Fitting a nanobody to ClpS 1

The surface this nanobody covers is a patch of beta strands, with the end of a helix and a short loop alongside. It belongs to ATP-dependent Clp protease adapter protein ClpS 1 from Rhodopseudomonas palustris. All structures here are models, and every effect on binding is a computed estimate, untested by experiment.

Target sequence: MSNIDLKPKTKAKAKIKVERPKLHKVILVNDDYTPREFVVSVLKGEFRMTEDQATKVMLTAHQRGVCVVGVFTKDVAETKATRATDAGRAKGYPLLFTTEPEE

Starting nanobody: EVQLVESGGGLVQPGGSLTLSCAASGFAFRPFALAWYRQAPGKKRELVAGIRKDGKTKYMDSVKGRFTISRDNAKNSVYLQMNSLRAEDTAVYYCARFLPHGPFSEDEVDSWGQGTLVTVSS

Residues are numbered sequentially along each chain, not by an antibody scheme. Initially, the binder's CDR1 loop lies against target Val29 and Thr98, while CDR3 reaches target Arg64, Gly65, Val66 and Glu100. Each variant is built from and compared with the baseline, the best design so far.

Binder Leu99, in CDR3, only grazes target Arg64 and Val66. True or false: proline in its place boosts predicted affinity? True, by a large margin, and this becomes the baseline. Pro99 itself just brushes Arg64, but that arginine gains a backbone hydrogen bond with binder His101 and a salt bridge with binder Glu108. Proline restricts the backbone, so it probably helps by positioning other loop residues.

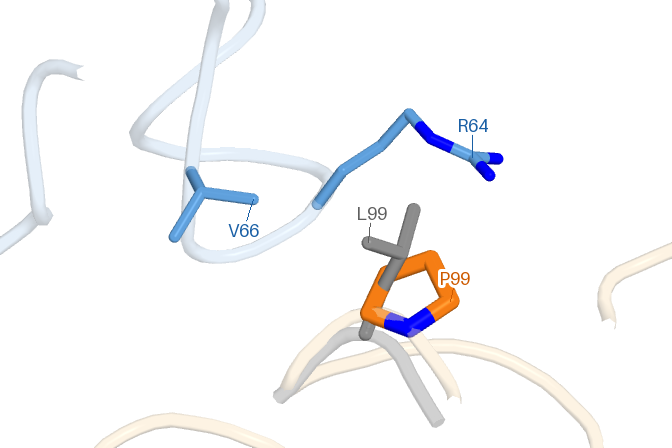
Proline in place of Leu99 near target Arg64 and Val66, with the old side chain gray, the new one orange and target residues blue. Here and below, any dashes link polar atoms that lie close in one sampled model; the description keeps to bonds found in a majority of the models.

Binder Arg97 forms a salt bridge with target Glu100. What does methionine in its place do to binding? It severely impairs it in the prediction. No reliable bound arrangement emerges, plausibly because a neutral side chain cannot replace the charge pairing.

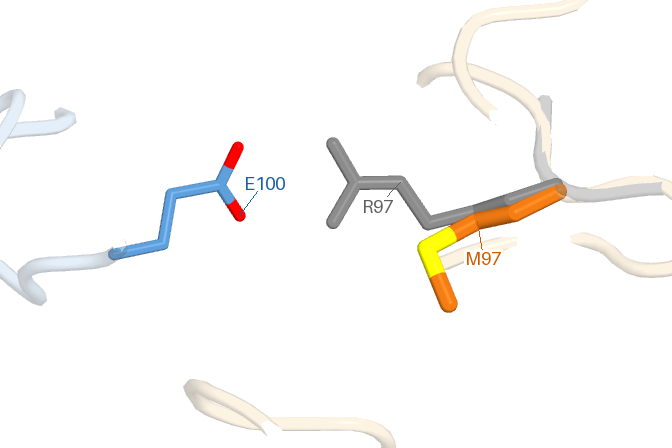
Methionine in place of Arg97, overlaid on the baseline pose beside target Glu100.

Binder Arg30, in CDR1, has no lasting contact with the target. Is a variant with glutamate there predicted to bind better? No, about the same, so arginine stays. Glutamate finds no steady partner either, which may be why reversing the charge matters so little.

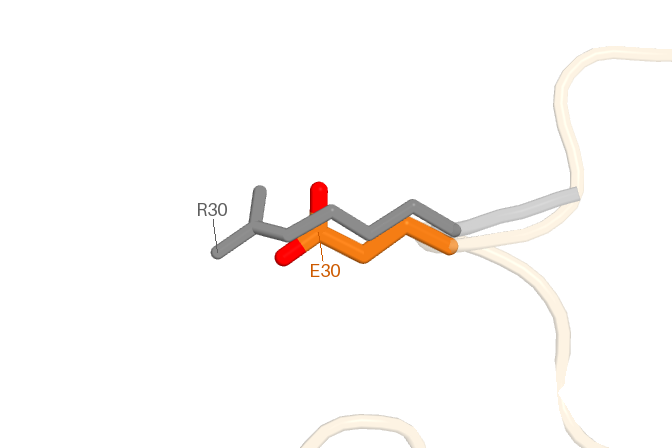
Glutamate in place of Arg30, with no target residue near enough to show.

In the binder, Gly26 skims target Glu100 and Pro101, Pro100 rests against target Gly65 and Val66, and Glu108 pairs with target Arg64. Would alanine in place of Gly26, glutamate in place of Pro100 and aspartate in place of Glu108 raise affinity? No, predicted affinity falls sharply. The binder has no convincing placement, and the three mutations cannot be judged separately here.

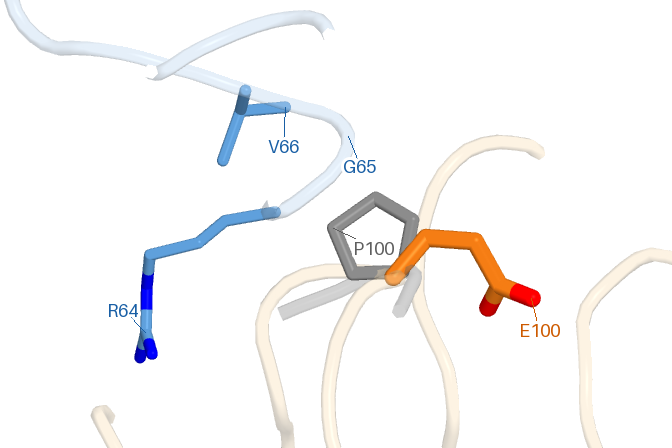
Glutamate in place of Pro100, overlaid on the baseline pose near target Arg64, Gly65 and Val66.

Binder Ala28 sits against target Thr98, Pro99 brushes target Arg64, and His101 hydrogen bonds to the target backbone from His62 to Gly65. How do proline in place of Ala28, alanine in place of Pro99 and lysine in place of His101 affect binding? They are predicted to weaken it greatly. The modeled complex is uncertain. Adding one proline and removing another could reshape both loops.

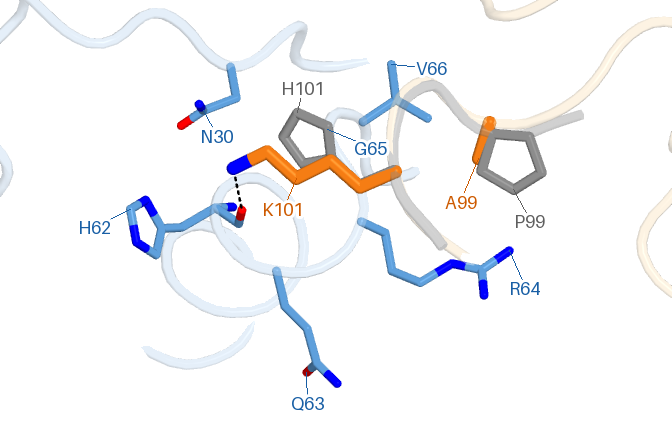
Lysine in place of His101 and alanine in place of Pro99, near target Asn30 and His62 through Val66.

Binder Phe32 and Pro100 both lean on target Val66, while Glu108 pairs with target Arg64. Is a variant with histidine in place of Phe32, glutamine in place of Pro100 and tyrosine in place of Glu108 the better binder? No, it is predicted to be far worse. Its contacts cannot be read reliably, but losing nonpolar packing and a charge pair together is a plausible cause.

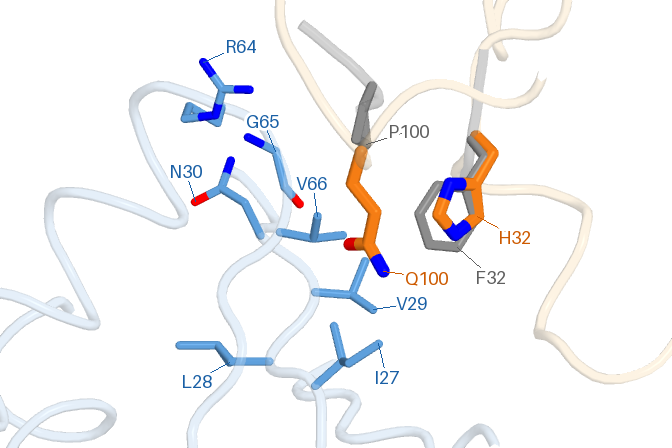
Glutamine in place of Pro100 and histidine in place of Phe32, overlaid on the baseline pose near target Val29, Arg64 and Val66.

Besides its hydrogen bonds, binder His101 presses against target Arg64 and Gly65. True or false: lysine in its place, alone, raises predicted affinity? True, and lysine joins the baseline. It keeps the bonds to the backbone of target His62 and Arg64, gives up those to Gln63 and Gly65, and adds packing against Gln63. Its long, flexible chain may fit this helix end better than a ring does.

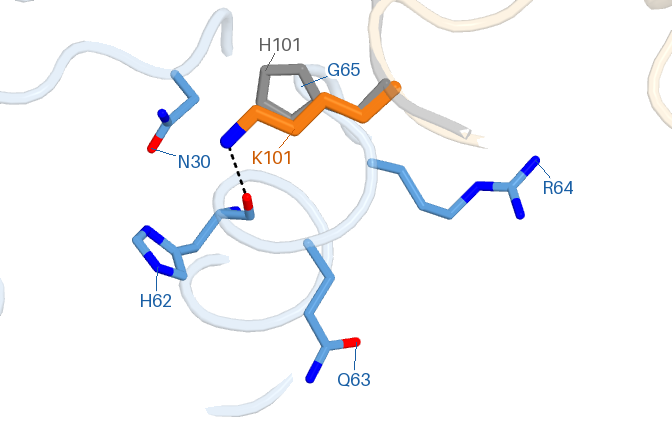
Lysine in place of His101, beside target Asn30 and His62 through Gly65.

Binder Pro99 now nestles against target Arg64. What does restoring leucine do to binding? The prediction worsens, so proline stays. Leucine makes only glancing contact, binder Glu108 loses its salt bridge, and Lys101 comes away from target Gln63. Again, proline appears to organize the loop.

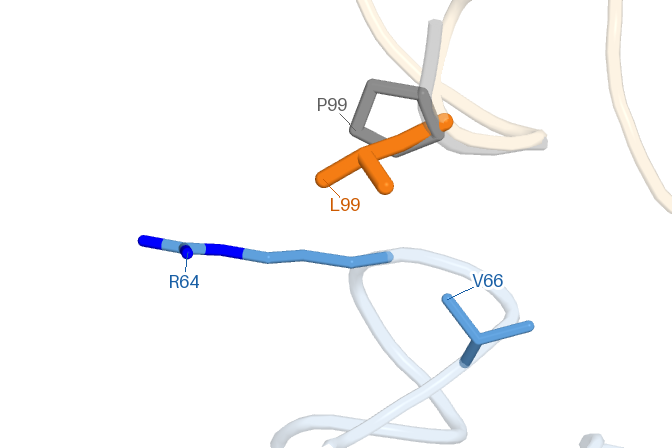
Leucine in place of Pro99, near target Arg64 and Val66.

Binder Lys101 stretches along target His62 through Gly65. Is asparagine in its place predicted to bind better? No, worse. Asparagine keeps the backbone bond with target Arg64 and bonds to the backbone of Gln63, but loses His62 and Gly65. It may be too short to span the site.

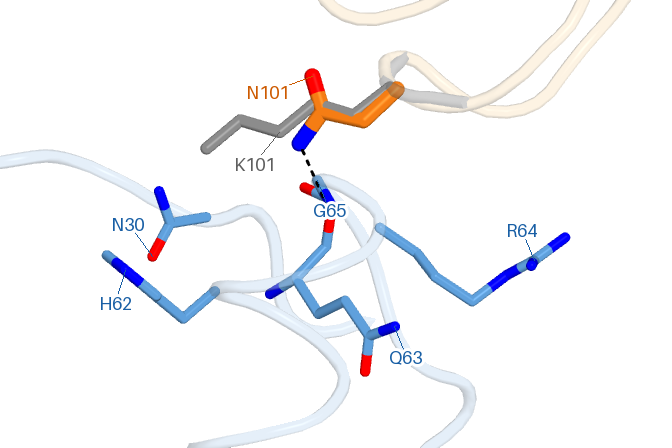
Asparagine in place of Lys101, beside target Asn30 and His62 through Gly65.

Binder Pro31 lies against target Val29. Would valine in its place boost affinity? Yes, predicted affinity rises, and the mutation is kept. Valine meets the same nonpolar partner, while binder Phe32 loosens from target Val66. The contacts do not explain the gain, though CDR1 may benefit from losing proline's constraint.

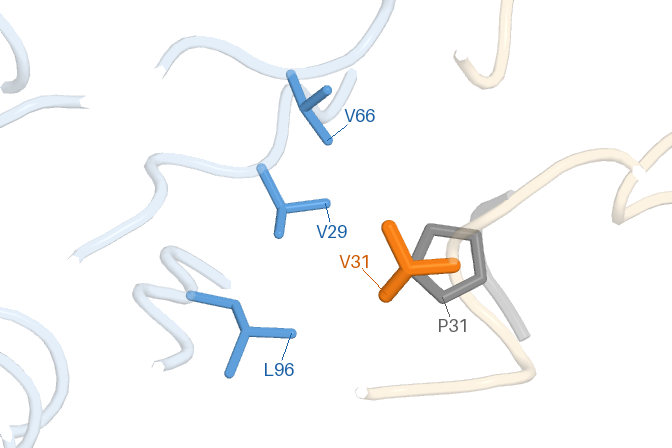
Valine in place of Pro31, near target Val29, Val66 and Leu96.

What happens to binding with tyrosine in place of Arg97, the binder's salt bridge partner for target Glu100? It is predicted to suffer badly. Tyrosine hydrogen bonds to that glutamate and binder Phe32 settles back onto target Val66, but binder Val2 loses its packing against the glutamate. As with methionine, the missing positive charge is the likely problem.

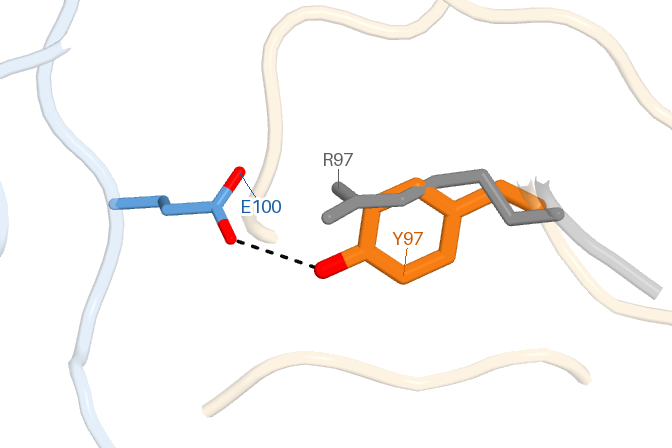
Tyrosine in place of Arg97, beside target Glu100.

Binder Gly26 skims target Glu100 and Pro101, Phe32 now only grazes target Ile27, Val66 and Glu100, and Pro100 covers target Gly65 and Val66. Is a variant with threonine in place of Gly26, alanine in place of Phe32 and aspartate in place of Pro100 predicted to be better? No, much worse. Without a dependable model of the complex, the cause stays unresolved.

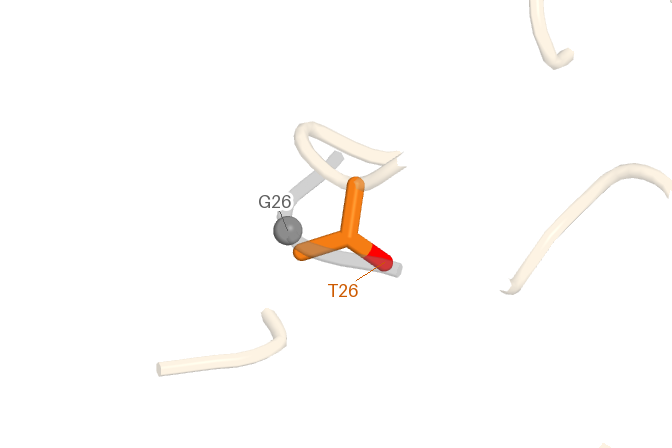
Threonine in place of Gly26, overlaid on the baseline pose, with no target residue near enough to show.

True or false: tyrosine in place of binder Phe32, with its light touch on target Ile27, Val66 and Glu100, boosts affinity? False; predicted affinity stays about level, and the baseline is unchanged. Tyrosine sits more firmly against Val66, but that contact apparently adds little.

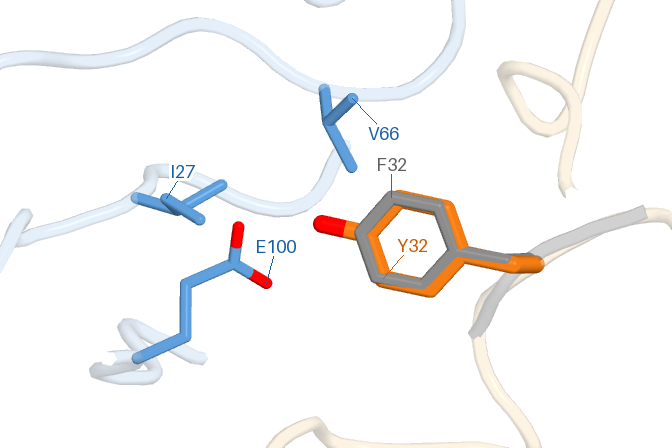
Tyrosine in place of Phe32, near target Ile27, Val66 and Glu100.

Binder Gly26 still skims target Glu100 and Pro101, while Pro100 and Glu108 engage target Arg64 through Val66. How does binding fare with serine in place of Gly26, valine in place of Pro100 and aspartate in place of Glu108? It drops steeply in the prediction. No clear binding position emerges. Valine may alter the loop's shape, and the shorter aspartate may struggle to reach Arg64.

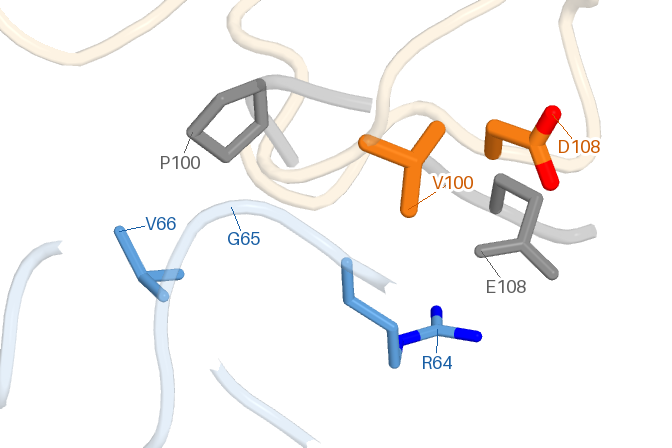
Valine in place of Pro100 and aspartate in place of Glu108, near target Arg64, Gly65 and Val66.

Is the binder better with only glutamate in place of Pro100, the residue covering target Gly65 and Val66? No, it is predicted to be worse. That packing disappears, although glutamate makes a backbone hydrogen bond with target Arg64 and binder Pro99 tightens against the same arginine. A compact nonpolar ring probably suits this spot better than a charged chain.

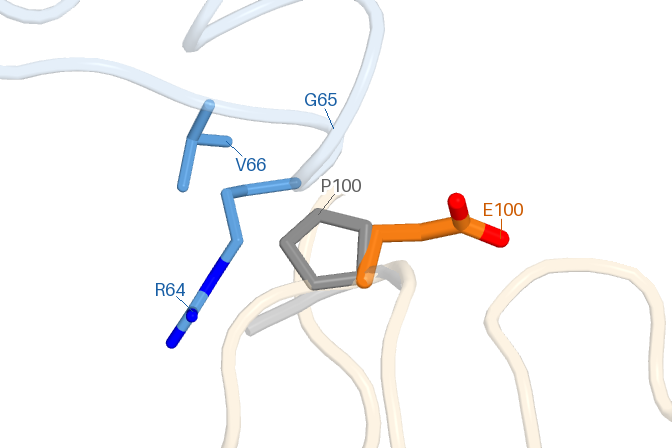
Glutamate in place of Pro100, beside target Arg64, Gly65 and Val66.

Binder Ala28 contacts target Thr98, Phe32 lies loosely by target Val66, and Gly102 has no steady partner. Would leucine in place of Ala28, tyrosine in place of Phe32 and valine in place of Gly102 raise affinity? Yes, predicted affinity goes up, and all three enter the baseline. They rest against target Thr98, Val66 and Arg64 respectively, while binder Lys101 slips off target Gln63. Added nonpolar surface may explain the gain, but no single mutation can be credited.

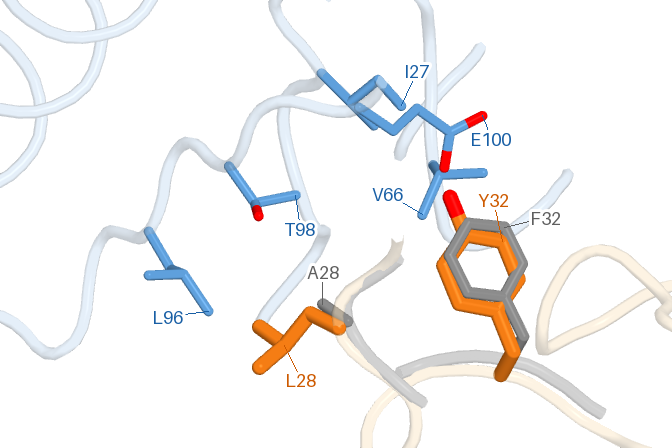
Tyrosine in place of Phe32 and leucine in place of Ala28, near target residues including Val66 and Thr98.

Binder Arg30 now grazes target Leu96, Val31 meets target Val29, and Tyr32 meets target Val66. What do glutamate in place of Arg30, alanine in place of Val31 and phenylalanine in place of Tyr32 do to binding? They have little predicted effect and are not kept. Alanine still reaches Val29, glutamate has no stable contact, and phenylalanine sits loosely. Renewed packing by binder Pro99 and Lys101 against the target helix may offset any loss.

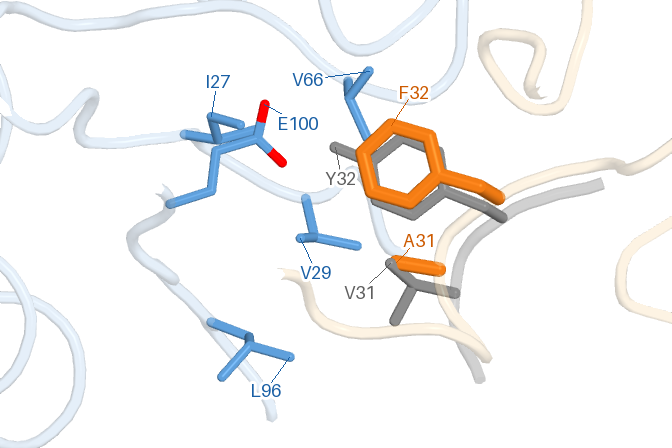
Phenylalanine in place of Tyr32 and alanine in place of Val31, near target residues including Val29 and Val66.

Binder Gly26 remains just within reach of target Glu100 and Pro101. Is aspartate in its place predicted to bind better? No, comparably, so glycine stays. Aspartate lies against target Pro101, while binder Glu1 and Lys101 pick up target Glu103 and Gln63 respectively. These contacts seem to bring little net benefit.

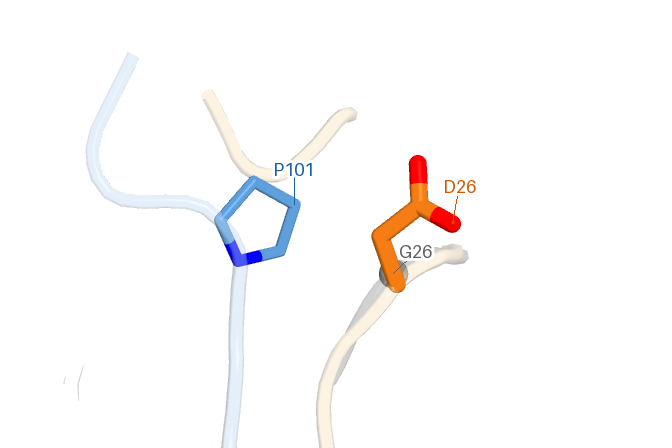
Aspartate in place of Gly26, beside target Pro101.

The best design overall differs from the start by Leu28, Val31, Tyr32, Pro99, Lys101 and Val102. It is predicted to bind far better, and its interface is modeled with confidence.

Final nanobody: EVQLVESGGGLVQPGGSLTLSCAASGFLFRVYALAWYRQAPGKKRELVAGIRKDGKTKYMDSVKGRFTISRDNAKNSVYLQMNSLRAEDTAVYYCARFPPKVPFSEDEVDSWGQGTLVTVSS

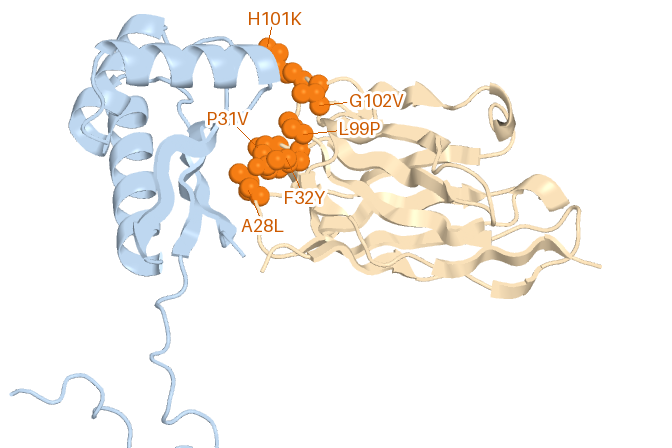
The final complex, with the target pale blue, the binder pale orange and side chains that differ from the start as orange spheres.

The predictions favor a binder that complements two target charges, with Arg97 facing target Glu100 and Glu108 facing target Arg64, although position 108 is never mutated alone. In CDR3 they favor proline at 99, probably for loop shape, proline at 100 against target Gly65 and Val66, and a long lysine at 101 along the helix end.

Around that core, they favor valine over proline at 31 against target Val29 and, as a group, Leu28, Tyr32 and Val102 against target Thr98, Val66 and Arg64. Binder Val2 and Phe27 add packing around target Glu100. Binder positions 26 and 30 tolerate an acidic residue, and 32 accepts phenylalanine or tyrosine. The models argue against a neutral residue at 97, leucine at 99, an acidic residue at 100 and a short asparagine at 101.